Student: The target is an anti-sigma factor antagonist from Actinomycetota. Its site sets greasy leucine, isoleucine and valine side chains beside aspartates and a serine. How does a binder cover the former while satisfying the latter?

Tutor: We can explore that with a 94-residue minibinder. All structures and binding outcomes here are computed by a model, and none is measured.

Student: The target sequence is: MGDGQGPAVLELEGEYDLDTVPEIDRFLRRTLGPLYHQDHLVIDLAGTTFVDSSFIAFLVRLASTLRARKRELLLVRPRGQVRKVFGIVGLANVVPVFETVEAARDSLTGGAVPVIPPAFAPAM

The starting binder is: SKKRKKEFIEYLHEVDLRALAFQFSGTDEEKLKEALEKLKEKAEEIKKSSDGDEKKDLQELIDQIEKILSEPSFASVDPKDFEKLRKLRYKLAQ

Where do they meet?

Tutor: The binder's first helix lays L17, L20, A21 and F24 across a largely hydrophobic, helical surface, while its H13 and D16 hydrogen-bond to target S53. From its fourth helix, R89 forms a salt bridge with target D52, and Y90 reaches the target's D17 to D19 loop. Each mutant is built on the current lead, the best design so far, and compared with it. Mutations always refer to the binder.

Student: E14, in the first helix, only grazes target I88. Should E14A be avoided?

Tutor: Yes, predicted binding drops. Alanine keeps no lasting contact with the target, though so faint a touch hardly explains the loss.

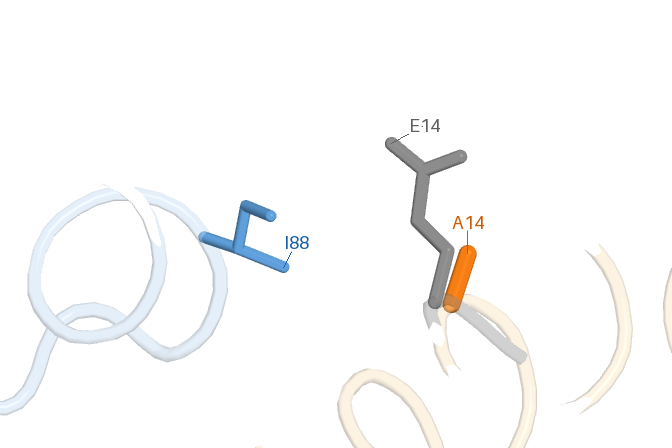
E14A beside target I88, with the old side chain gray, the new one orange and target residues blue. Dashes in these pictures mark polar contacts in a single prediction; only those that persist from model to model count as bonds in the text.

Student: Is the target predicted to be bound less tightly after E14R, at that same spot by target I88?

Tutor: Yes, the predicted hold is looser. Arginine brushes I88 much as glutamate does. Both replacements remove a negative charge, which may matter, but the contacts don't show how. E14 stays.

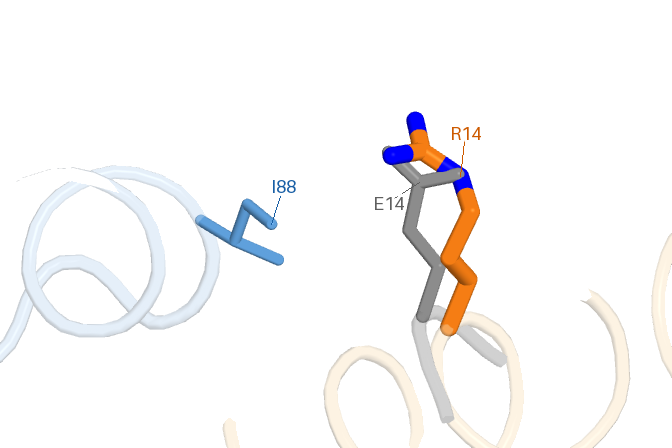
E14R near target I88.

Student: L58, in the third helix, has no regular contact with the target. What's the verdict on L58I?

Tutor: Neutral, with predicted binding about the same. Isoleucine also stays clear of the target, and the binder seems to tolerate the similar side chain. The lead is unchanged.

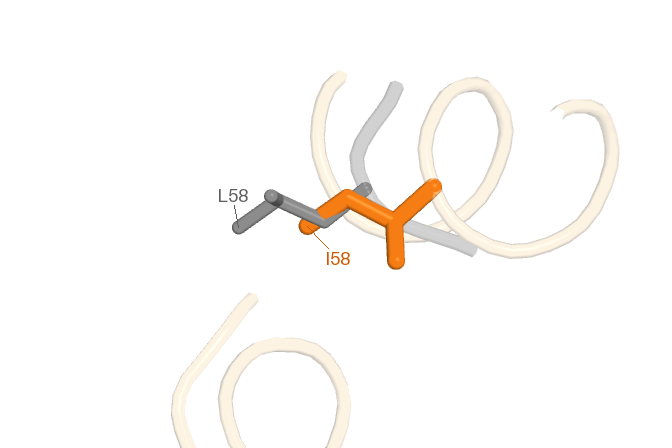
L58I, with no target residue close enough to draw.

Student: Binder L17 rests against target S53, V85, I88 and V89, binder L20 against target S53, I56 and A57, and binder Y90 against target D17, L18 and D19. How do L17Y, L20A and Y90E together alter recognition?

Tutor: Predicted recognition worsens greatly, and the model cannot place the binder reliably. Tyrosine might crowd the hydrophobic patch, alanine covers less of it, and glutamate could repel the aspartates, but we can't separate these effects.

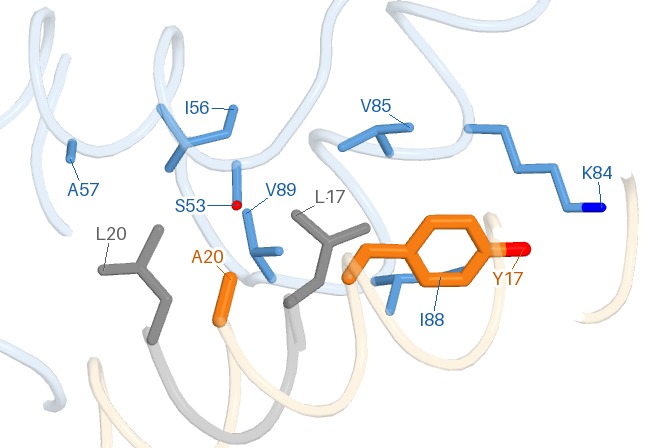
L17Y and L20A with target S53, I56, A57, K84, V85, I88 and V89.

Student: Binder H13 touches target D52 and hydrogen-bonds to the backbone of target S53. Binder R89 pairs with that D52, and Y90 hydrogen-bonds to target D19. Identify the impact of H13L, R89D and Y90H.

Tutor: Computed binding strength falls sharply, with no trustworthy arrangement of the complex. R89D is a suspect, since it puts a negative charge where a salt bridge to aspartate was, but it isn't isolated here.

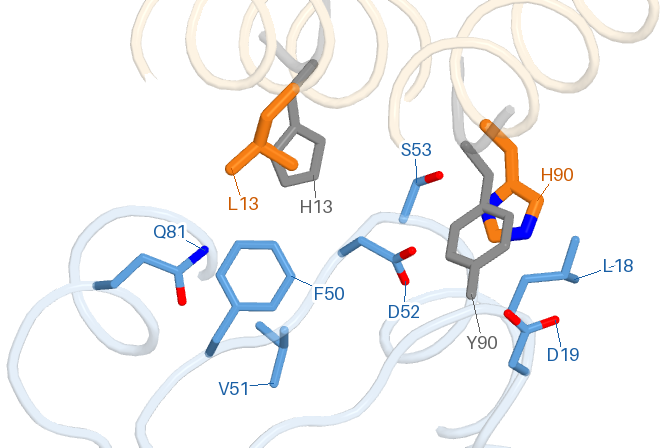
Y90H and H13L with target L18, D19, F50, V51, D52, S53 and Q81.

Student: Should L20M, R86Y and Y90N be avoided as a set? Binder L20 and R86 both touch target S53, and Y90 lies along the target's aspartate-bearing loop.

Tutor: Yes, predicted binding drops steeply. The binder's placement is again uncertain, so there are no new contacts to interpret.

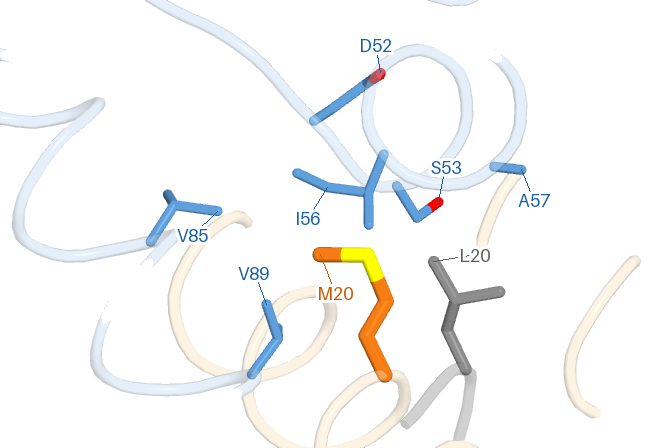
L20M with target D52, S53, I56, A57, V85 and V89.

Student: Is the target expected to be bound less tightly after Y90N alone, which replaces the ring lying against target D17, L18 and D19?

Tutor: Yes, it is predicted to be held far less tightly, and this one change is enough to leave the pose in doubt. Asparagine can form hydrogen bonds, but it probably lacks the reach and flat surface to cover that loop. We still have the starting design.

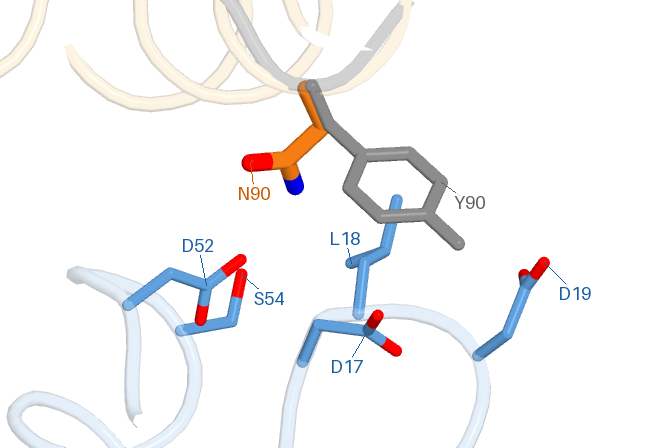
Y90N, laid onto the earlier design's pose, with target D17, L18, D19, D52 and S54.

Student: What's the verdict on H13L, L20Q and R86A? All the old side chains contact target S53, with H13 also at target D52 and L20 at target I56 and A57.

Tutor: Favourable: predicted binding improves, and this mutant becomes the current lead. L13 lies against target F50 and D52. Q20 hydrogen-bonds to the backbone of target S53 while still touching target I56, and A86 only skims S53. Elsewhere, binder F24 leaves target V89 and V94, and binder R89 fits less closely against target D52. Leucine may gain hydrophobic contact while glutamine takes over the backbone bond, but the credit belongs to the group.

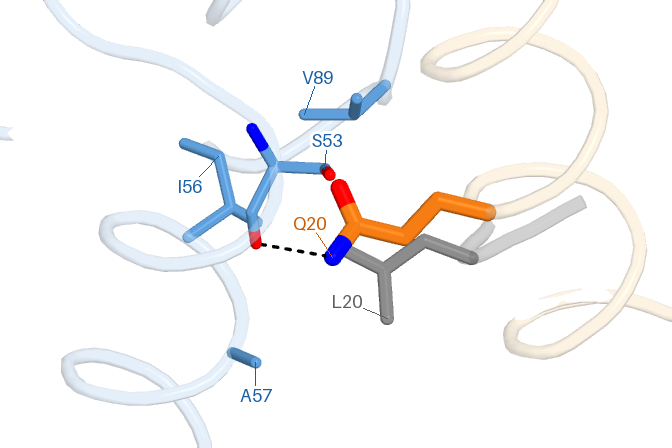
L20Q with target S53, I56, A57 and V89.

Student: In this lead, binder Y90 still touches target D17, L18 and D19, but without its hydrogen bond. How does Y90H alter recognition?

Tutor: Modelled recognition improves, so H90 joins the current lead. Histidine keeps those contacts and hydrogen-bonds to target D19. A compact ring with a donor seems to suit this loop. It also suggests that H13L and Y90H can coexist, which strengthens our suspicion of R89D.

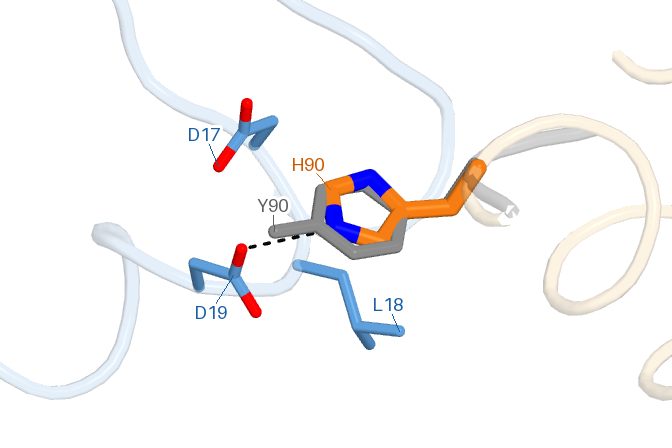
Y90H with target D17, L18 and D19.

Student: Binder L13 now sits against target F50 and D52. Identify the impact of L13V.

Tutor: Predicted binding strength decreases greatly, and no dependable pose remains. Histidine and leucine both extend further than valine, so reach may matter. Valine also branches next to the backbone, which suits a helix less well. L13 stays.

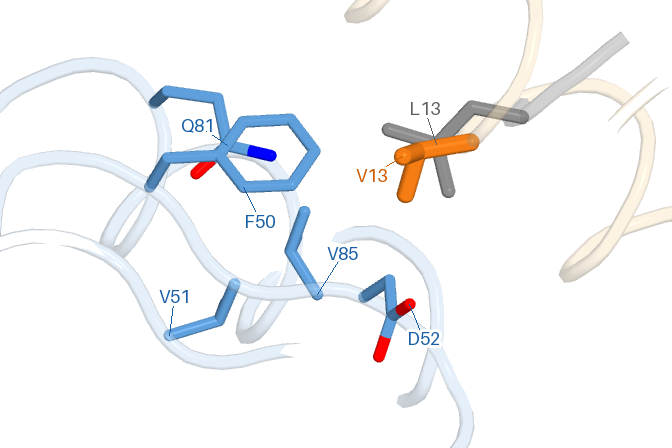
L13V with target F50, V51, D52, Q81 and V85.

Student: Should the combination of L17F, Q20L and A43S be avoided? L17 covers target S53, V85, I88 and V89, Q20 bonds to the target's S53 backbone, and A43, in the second helix, is off the interface.

Tutor: Yes, modelled binding drops heavily. F17 picks up target D52 but loses I88, L20 cannot make the hydrogen bond, and S43 stays out of contact. Binder A21 also parts from target V89. The larger ring may shift the helix, though the missing bond could contribute too.

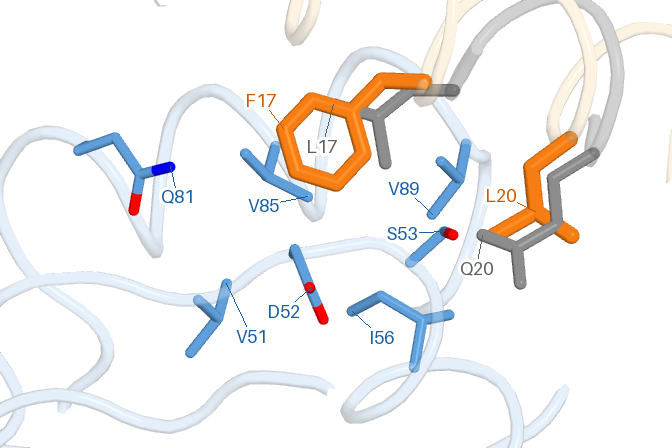
L17F and Q20L with target V51, D52, S53, I56, Q81, V85 and V89.

Student: G26, in the loop after the first helix, makes no consistent target contact. Is the target predicted to be bound less tightly after G26I?

Tutor: Yes, computed binding is much weaker, even though isoleucine reaches target V89 and G90. The new contacts don't account for that. Perhaps the loop needs a backbone shape that glycine adopts easily, so we keep G26.

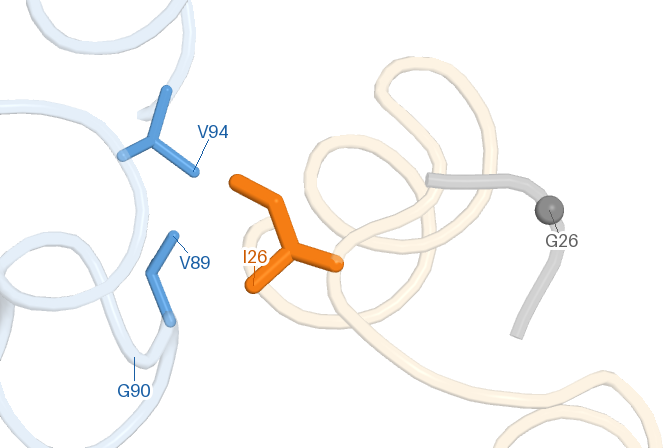
G26I with target V89, G90 and V94, the old binder laid onto the new pose.

Student: F82, in the fourth helix, doesn't engage the target either. What's the verdict on F82Y?

Tutor: Unfavourable, with far weaker predicted binding. Tyrosine makes no target contact of note, yet binder A21 loses target V89. The added hydroxyl may disturb how the binder's own helices fit together. F82 stays.

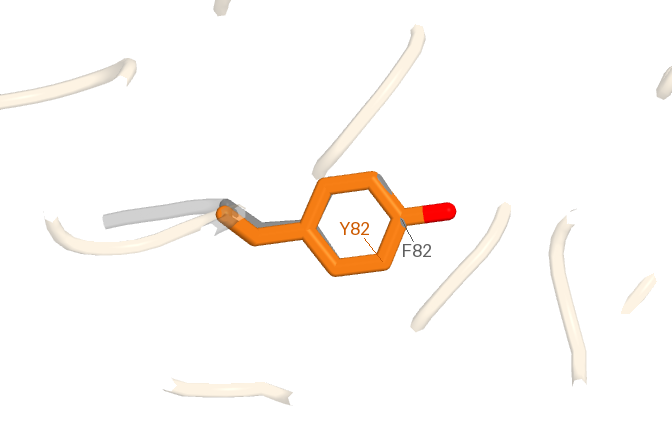
F82Y, with no target residue near enough to show.

Student: Binder R18 brushes target I88, Q20 touches target S53 and I56, and D57, in the third helix, has no target partner. How do R18L, Q20V and D57L alter recognition?

Tutor: Predicted recognition is essentially unchanged, so the lead stands. L18 still only brushes I88, L57 stays away, and V20 touches just I56. The hydrogen bonds from binder positions 16 and 20 to target S53 disappear, as does binder F24's contact with I56. The contacts don't explain why this costs so little.

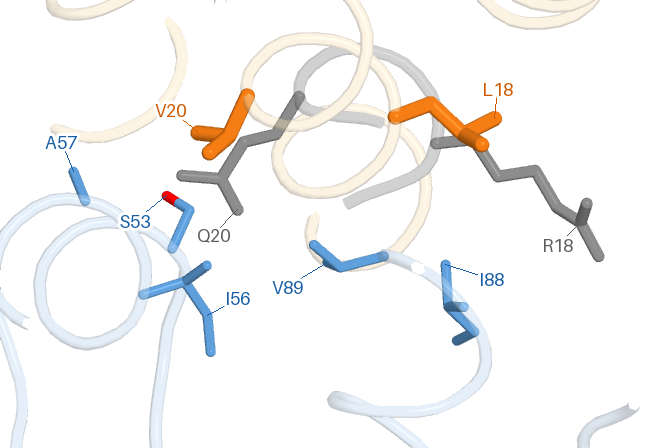
Q20V and R18L with target S53, I56, A57, I88 and V89.

Student: In the lead, E14 lightly touches target K84 and I88, F24 lies against target I56 and V60, and the loop residue T27 has no partner. Identify the impact of E14D, F24V and T27V.

Tutor: Binding strength is predicted to fall a long way. D14 only grazes I88, V24 meets target V94 instead, and V27 adds no contact. Binder L17 loses target I88, Q20 loses its backbone bond, and H90 loses target D17. Removing the large ring could unsettle the whole interface, although the other mutations may share the blame.

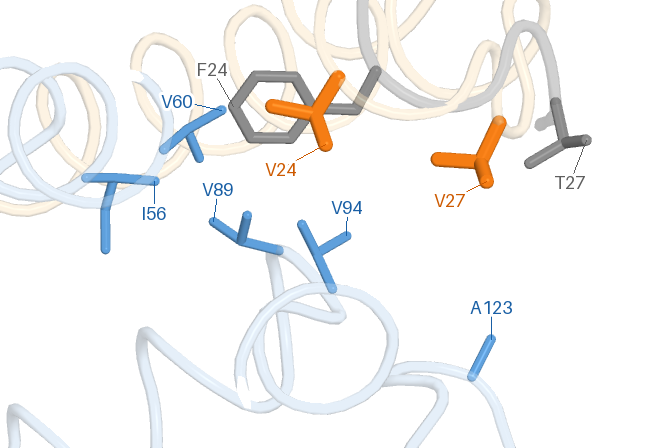
F24V and T27V with target I56, V60, V89, V94 and A123.

Student: Should Q20V by itself be avoided? It replaces the glutamine that touches target I56 and bonds to the target's S53 backbone.

Tutor: Yes, expected binding drops markedly. Valine retains only I56. Losing the S53 contact probably hurts, yet the same mutation is tolerated alongside R18L and D57L. Those may compensate somehow, so the value of Q20 appears to depend on context.

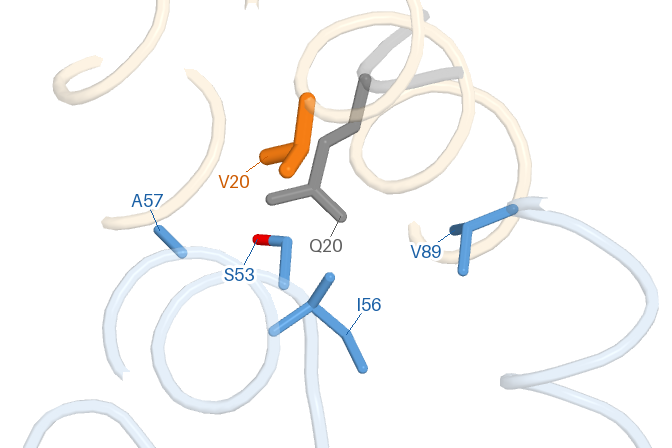
Q20V with target S53, I56, A57 and V89.

Student: Is the target expected to be bound less tightly after R18L, D28P and K87I? R18 skims target I88, while D28 in the loop and K87 in the fourth helix have no stable target contacts.

Tutor: No, it is predicted to be held about equally tightly. Binder L18 now settles against target I88, binder I87 just reaches target L18, and P28 remains out of contact. These small hydrophobic additions bring no net gain, and none is carried forward.

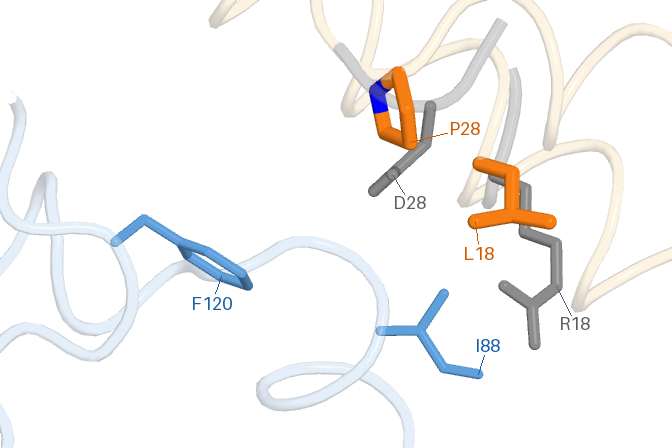
R18L and D28P with target I88 and F120.

Student: Which design comes out best overall?

Tutor: The one carrying H13L, L20Q, R86A and Y90H. It is predicted to bind far better than the start, with a confidently modelled interface.

Its sequence is: SKKRKKEFIEYLLEVDLRAQAFQFSGTDEEKLKEALEKLKEKAEEIKKSSDGDEKKDLQELIDQIEKILSEPSFASVDPKDFEKLAKLRHKLAQ

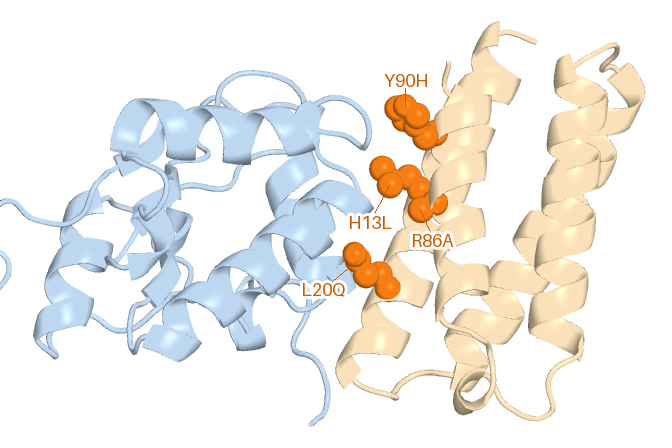
The final complex, with the target pale blue, the binder pale orange and side chains that differ from the start as orange spheres.

Student: So what does this target want from a binder?

Tutor: The predictions favor a hydrophobic helix face with well-placed polar partners. On the binder, that means leucine at 13 for target F50 and D52, leucine at 17 for target V85, I88 and V89, a small A21 beside target V89, and a large F24 over target I56 and V60. Binder D16 and Q20 supply hydrogen bonds to target S53, a positive R89 pairs with target D52, and histidine at 90 offers a ring and a donor to the target's D17 to D19 loop. The support for L17, F24 and R89 comes from contacts and combined mutants, and D16 and A21 are never varied.

The predictions argue against valine at binder position 13, valine alone at 20, asparagine at 90, and alanine or arginine at 14. They also favor keeping G26 and F82, which seem to support the interface without touching the target.